Biochemist: Our starting design is a nanobody against a STAS/SEC14 domain-containing protein from an unclassified Pseudoalteromonas.

Target: MFKPHGEWFYKISPPCVFIEFRGCVNKEAFVDFTNKIADEITGNSIKNLHHLIINVKQFELATAESVHIAKAYFETVKSRGYKQVDYVAPNSVAQSLIESVWKDSGLKVTFHKDINSFLEINPQCEEMRAWLESAT

Starting nanobody: QVQLQESGGGLVQAGGSLRLSCAASGSTFIFYRMGWYRQAPGKLRELVAAIKYNGDTKYADSVKGRFTISRDNAKNTVYLQMNSLKAEDTAVYYCNAELAGLGFPIEYWGQGTQVTVSS

Predicted structure:
Amino acid sequence: MFKPHGEWFYKISPPCVFIEFRGCVNKEAFVDFTNKIADEITGNSIKNLHHLIINVKQFELATAESVHIAKAYFETVKSRGYKQVDYVAPNSVAQSLIESVWKDSGLKVTFHKDINSFLEINPQCEEMRAWLESAT
Amino acid sequence: QVQLQESGGGLVQAGGSLRLSCAASGSTFIFYRMGWYRQAPGKLRELVAAIKYNGDTKYADSVKGRFTISRDNAKNTVYLQMNSLKAEDTAVYYCNAELAGLGFPIEYWGQGTQVTVSS
Repeated sequence: MFKPHGEWFYKISPPCVFIEFRGCVNKEAFVDFTNKIADEITGNSIKNLHHLIINVKQFELATAESVHIAKAYFETVKSRGYKQVDYVAPNSVAQSLIESVWKDSGLKVTFHKDINSFLEINPQCEEMRAWLESAT
Repeated sequence: QVQLQESGGGLVQAGGSLRLSCAASGSTFIFYRMGWYRQAPGKLRELVAAIKYNGDTKYADSVKGRFTISRDNAKNTVYLQMNSLKAEDTAVYYCNAELAGLGFPIEYWGQGTQVTVSS
């Protein structure tokens, strides 16, 4: 078992879940993220989550192992009630990885060049601009 | 989805030991919080032990110091080593897998294995 590498942050503002991944994410970091967010959702009985927004501006790489487990993890989000997935600022390598992760998911996955582009299409999320921008 | 198959139950004398195994199939074991529950006749199902991917464990007070939960992520298997068995440990033991996610956990259950402790 390796130590977690890479960083993650999240904020839950129903119906939205905002996530950021930074750096080179390994499976240990990804699993830590999944446990932490699940504990918050269940511990606070949070409901009506429909929209994932994932900021990958500072994401560099994921191990092949991490991509495999991310695919398995995100497979269940449609059945949990999610309707929409937005990625902000992927580089071309990240975009290819993300497309592989979400292939056959049955969810609309949209890529945005930057935070402004995302918010133009999703004005209901404008209040989160400061959080999204602080992820520098 | 995951399927869970318990094994290792049986009849044992008080003071004896048993090792239960639970094999998971068809899924990515790494995400699951694995656990053992038990249910004696006429009683509610109760948690015995749980283990996270990172090895963090939790035990019912009634089994601390006697039971040890462990997991082998390479074999997709969780174990319950039961030592110093008592008559009150007699129950059907169920394997449980809890998939942490972006909503309420999704749970999977095995069919159970009988453990009977004779005096």

How does it sit?

Structural biologist: All the structures and binding outcomes here are computed, not measured. Numbering runs sequentially along each chain, without an antibody scheme. In CDR1, the binder's I30 rests on target K27, V31 and I69, and its F31 on target F30, V31, I69 and Y73. Y53 in CDR2 meets target M1 and V31. In CDR3, L102 nestles among target I37, L52, Y73, F74 and Y82, with a backbone hydrogen bond to Y82.

Biochemist: Is the binder swap L102E likely to strengthen binding?

Structural biologist: No, it is predicted to weaken it greatly. The variant has no reliable placement, so its contacts are unknown. I infer that leucine's hydrophobic surroundings are a poor home for a charged carboxylate.

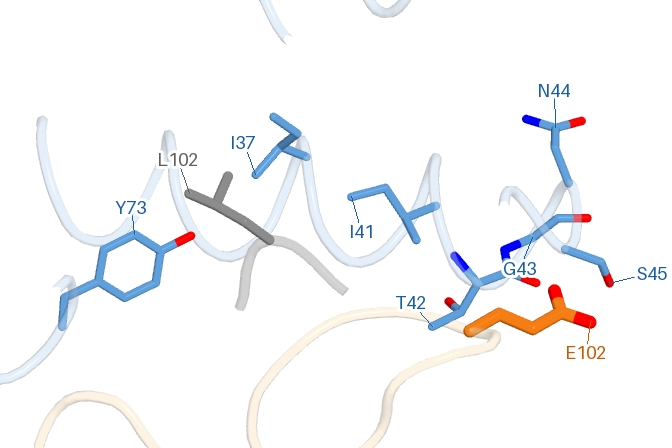
L102E laid onto the earlier pose near target I37, I41 and Y73, with the old side chain gray, the new one orange and target residues blue. Only one of the repeated predictions is pictured each time, with dashes for its possible hydrogen bonds; the text goes by what most predictions agree on, which may be fewer bonds.

Biochemist: How does predicted affinity change with I30R and F104I together?

Structural biologist: It falls steeply, and the binder's position becomes uncertain. Arginine puts a charge where I30 meets target V31 and I69, while isoleucine replaces a ring lying against target K47. Either swap could be responsible.

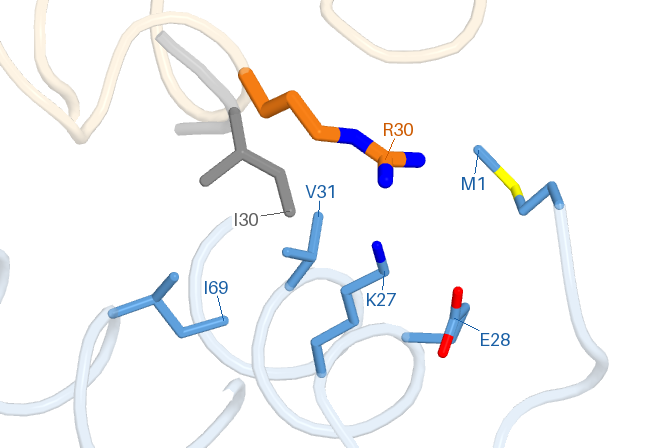
I30R, with target K27, E28, V31 and I69.

Biochemist: Does F104Y do anything to binding at all?

Structural biologist: Not really, it is predicted to be neutral. Tyrosine keeps the backbone hydrogen bond to target R80 but gives up the packing against K47, suggesting that contact matters little. The starting design remains the running best.

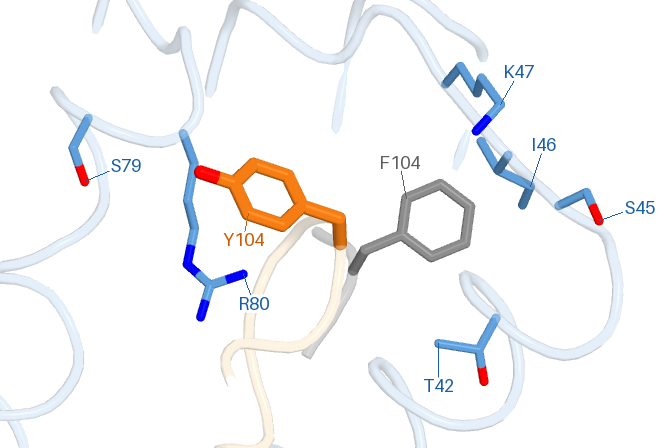
F104Y, with target K47, S79 and R80.

Biochemist: Should A100L with F104P be considered a gain-of-binding variant?

Structural biologist: Yes, it gains predicted binding. In CDR3, A100 only grazes target T34, A38, Y73 and R80, whereas leucine settles against A38. Proline drops the contact with target K47 but retains the backbone bond to R80. Added hydrophobic contact or a stiffer loop could help, though this step cannot separate them. Both swaps enter the running best.

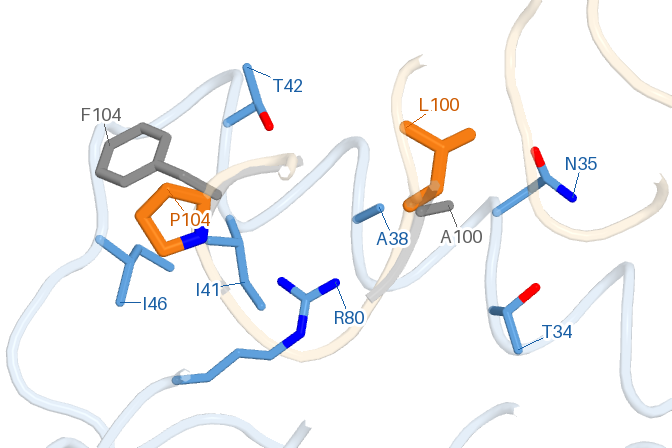
A100L and F104P, with target T34, A38, I41 and R80.

Biochemist: Does L100V make this a better binder?

Structural biologist: No, it is modelled as about the same. Valine still reaches target A38, and binder R33 adds a hydrogen bond to the backbone of target N35. Either branched hydrophobe seems adequate on this helix. The running best keeps leucine.

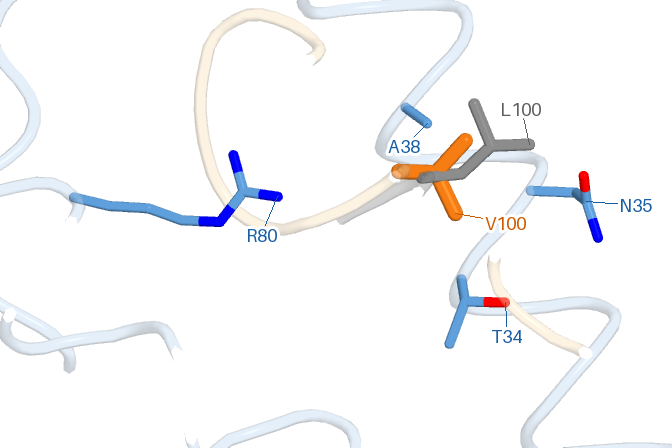
L100V, with target T34, N35, A38 and R80.

Biochemist: Say we put G103F into the binder. Gain, loss, or no real change?

Structural biologist: A predicted loss. This CDR3 glycine makes a backbone hydrogen bond to target R80; phenylalanine instead leans on S45 and K47, and the binder shifts. Neighbouring loop residues gain contacts with target R80, but binder L99 loses its backbone bond there, F31 leaves target F30, and L100 leaves target A38. Glycine's small size or flexibility probably lets the loop seat properly.

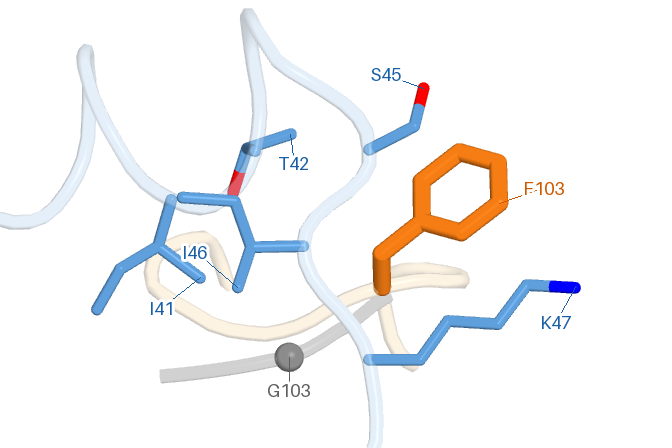
G103F, with the old binder laid onto the new pose near target S45, I46 and K47.

Biochemist: Is K52D, in CDR2, likely to strengthen binding?

Structural biologist: Yes, the prediction is stronger binding. Lysine's salt bridge to target D39 goes, and aspartate sits against target N35. Meanwhile binder R33 gains a hydrogen bond to N35, Y53 meets target K27, and N54 bonds to the backbone of target E28. The shorter, acidic side chain may let this polar network form, outweighing the lost bridge. D52 joins the running best.

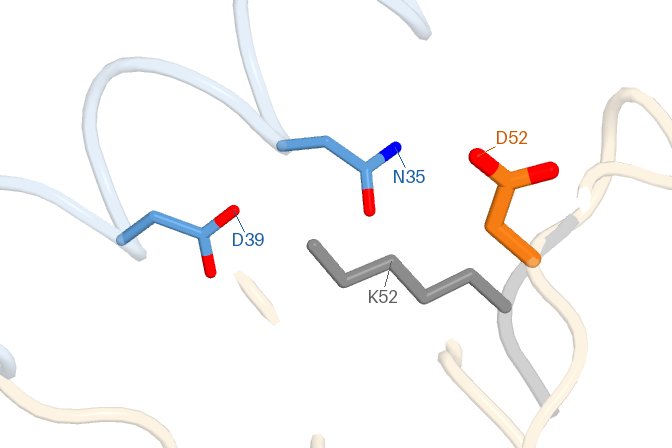
K52D, with target N35 and D39.

Biochemist: What happens to predicted affinity with L102Y?

Structural biologist: It drops sharply. Leucine fits among target I37, L52, Y73, F74 and Y82, but tyrosine yields no dependable pose. Its ring may be too bulky, and its hydroxyl costly to bury.

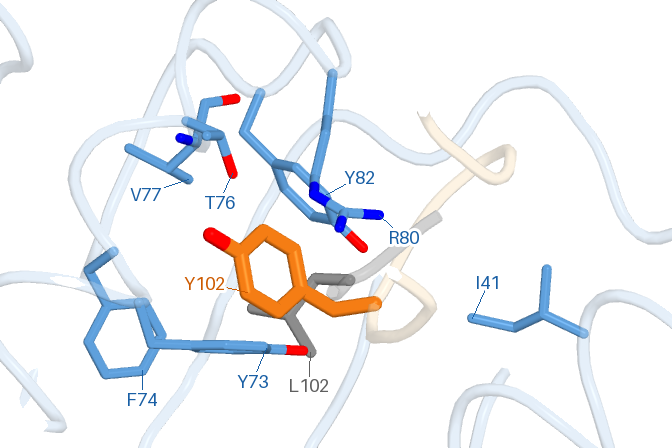
L102Y, with target Y73, F74, V77 and Y82.

Biochemist: Does F31Y affect binding at all?

Structural biologist: Yes, it is expected to weaken it severely. In the running best, F31 contacts target F30, T34, I69, A72 and Y73. Tyrosine gains a hydrogen bond to the I69 backbone but loses F30 and A72. Binder I30 also comes away from target K27 and V31, and R33 loses its bond to target N35. Accommodating the hydroxyl apparently unsettles CDR1.

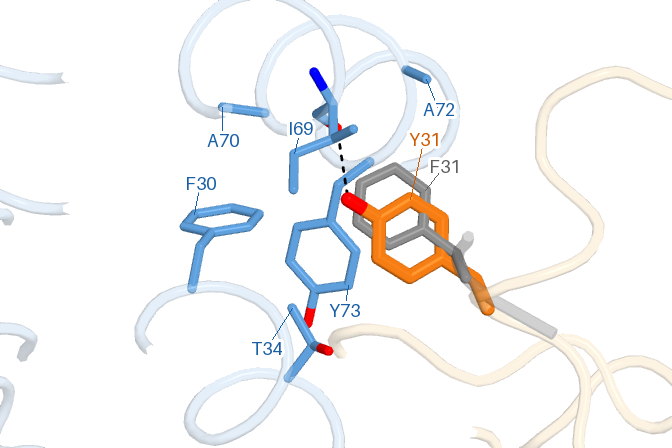
F31Y, with target F30, T34, I69, A72 and Y73.

Biochemist: Would L102F count as a gain-of-binding variant?

Structural biologist: No, it loses a great deal of predicted binding. The ring keeps leucine's partners and adds target I19, F33 and V77, while binder Y53 gains a hydrogen bond to target K27. However, binder I30 loses target K27 and V31, and F31 loses target T34. Perhaps overfilling the pocket compromises how CDR1 sits.

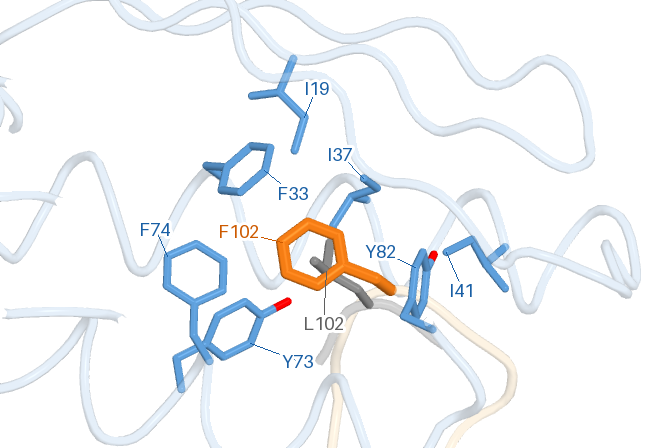
L102F, with target I19, F33, I37, Y73 and Y82.

Biochemist: Does T28Q improve the binder?

Structural biologist: No, predicted binding is essentially unchanged. Threonine and glutamine both merely skim target A72, so this CDR1 position seems peripheral. The running best keeps threonine.

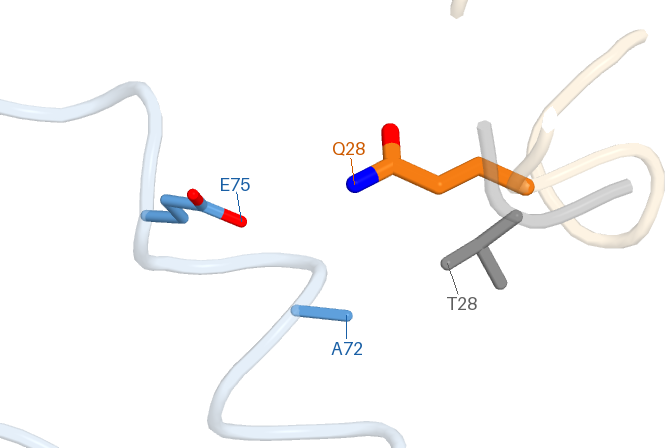
T28Q, with target A72 and E75.

Biochemist: Suppose the next step is N54A. Gain, loss, or no real change?

Structural biologist: A loss, as modelled. Asparagine lies against target M1, E28 and V31, hydrogen bonding to D32 and the E28 backbone. Alanine lacks the amide for those bonds and holds no lasting contact. Binder R33 also loses its bond to target N35, and Y53 its contact with target K27. Binder D56 is no longer close to the like-charged target D32, but that relief seems insufficient.

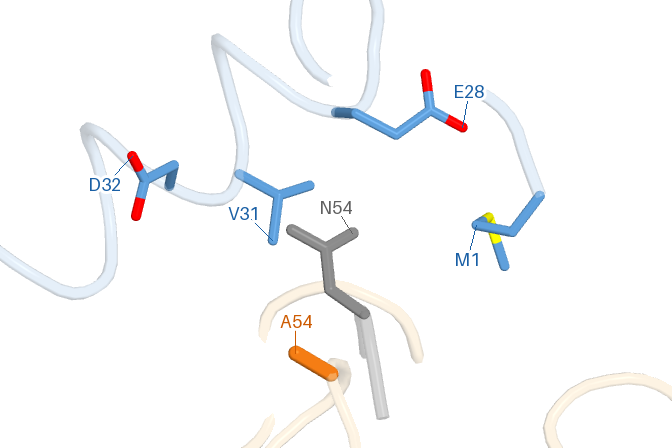
N54A, with target M1, E28, V31 and D32.

Biochemist: Is L102P likely to strengthen binding?

Structural biologist: Yes, computed binding improves. Proline gives up target I37, L52 and F74, keeps Y73 and the backbone bond to Y82, and now touches I19 and R80. Binder F31 and L99 gain target T76, while L100 takes over target T34 from F31. A compact, nonpolar ring may brace the loop without crowding the pocket. P102 goes into the running best.

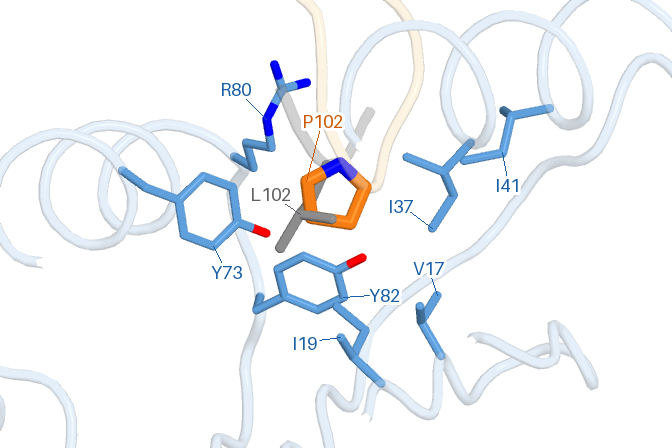
L102P, with target I19, Y73, R80 and Y82.

Biochemist: Describe the change in predicted affinity from Y53K.

Structural biologist: It falls a long way. Tyrosine covers target K27 and V31; lysine keeps only V31. Binder F31 loses target I69, and R33 loses both its hydrogen bond to target N35 and its salt bridge to D39. New contacts from binder T28 to target T76 and P105 to target T42 do not compensate. Losing a flat ring and placing positive charge near K27 could both hurt.

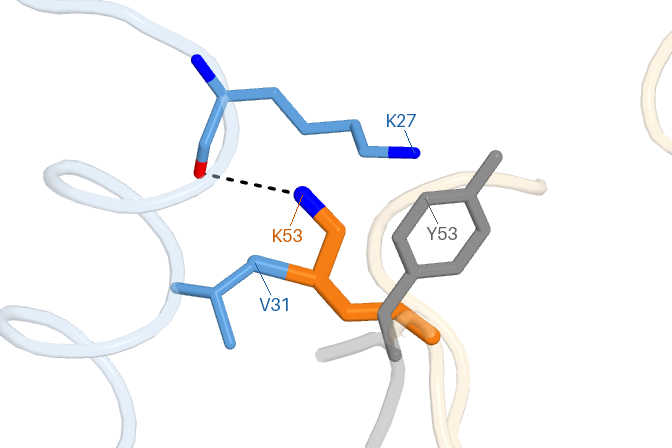
Y53K, with target K27 and V31.

Biochemist: Does P104A do anything to binding?

Structural biologist: Yes, it weakens predicted binding. The backbone bond to target R80 survives, so the local contact does not explain it. Elsewhere, binder F31 and L99 leave target T76, and L100 leaves target A38, although binder F31, G101 and P102 gain contacts with target T34, Y73 and V77, respectively. Proline may hold a more favourable loop shape, and it stays.

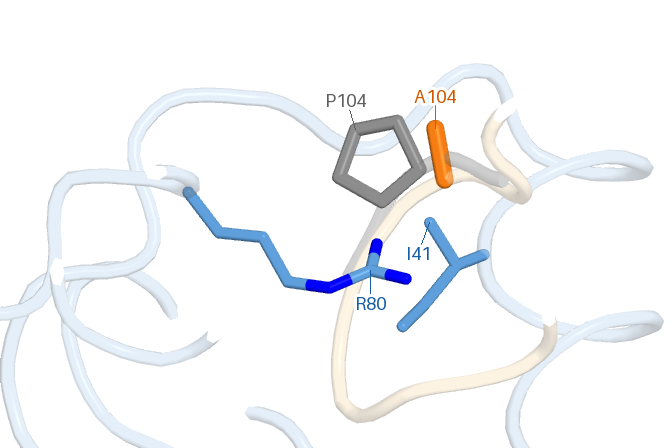
P104A, with target I41 and R80.

Biochemist: Which design comes out best overall?

Structural biologist: The one carrying K52D, A100L, L102P and F104P. It is predicted to bind far better than the start, with a confidently modelled interface.

Its sequence: QVQLQESGGGLVQAGGSLRLSCAASGSTFIFYRMGWYRQAPGKLRELVAAIDYNGDTKYADSVKGRFTISRDNAKNTVYLQMNSLKAEDTAVYYCNAELLGPGPPIEYWGQGTQVTVSS

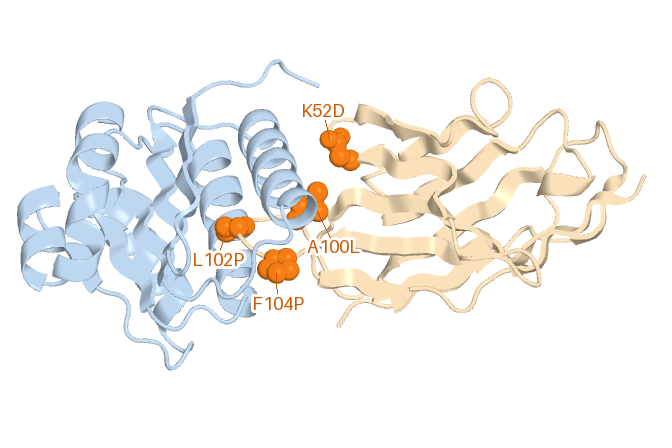
The whole final complex, with the target pale blue, the binder pale orange and side chains that differ from the start as orange spheres.

Biochemist: So what does this target want from a binder?

Structural biologist: The predictions favour a hydrophobic CDR1 against the target's helices, with I30 on target K27 and I69, and phenylalanine rather than tyrosine at binder position 31. Alongside it they favour a polar network: binder R33 and D52 bonding to target N35, R33 pairing with target D39, and the N54 amide bonding to target E28 and D32. The binder's aromatic Y53 covers target K27 and V31.

In CDR3, they favour leucine or valine at 100, glycine at 103 and prolines at 102 and 104, in a loop that makes backbone hydrogen bonds to target R80 and Y82. They argue against an acidic or aromatic residue at binder position 102, a bulky ring at 103, lysine at 53, and alanine at 54 or 104. Extra contacts at one position are worth weighing against what the rest of the binder gives up.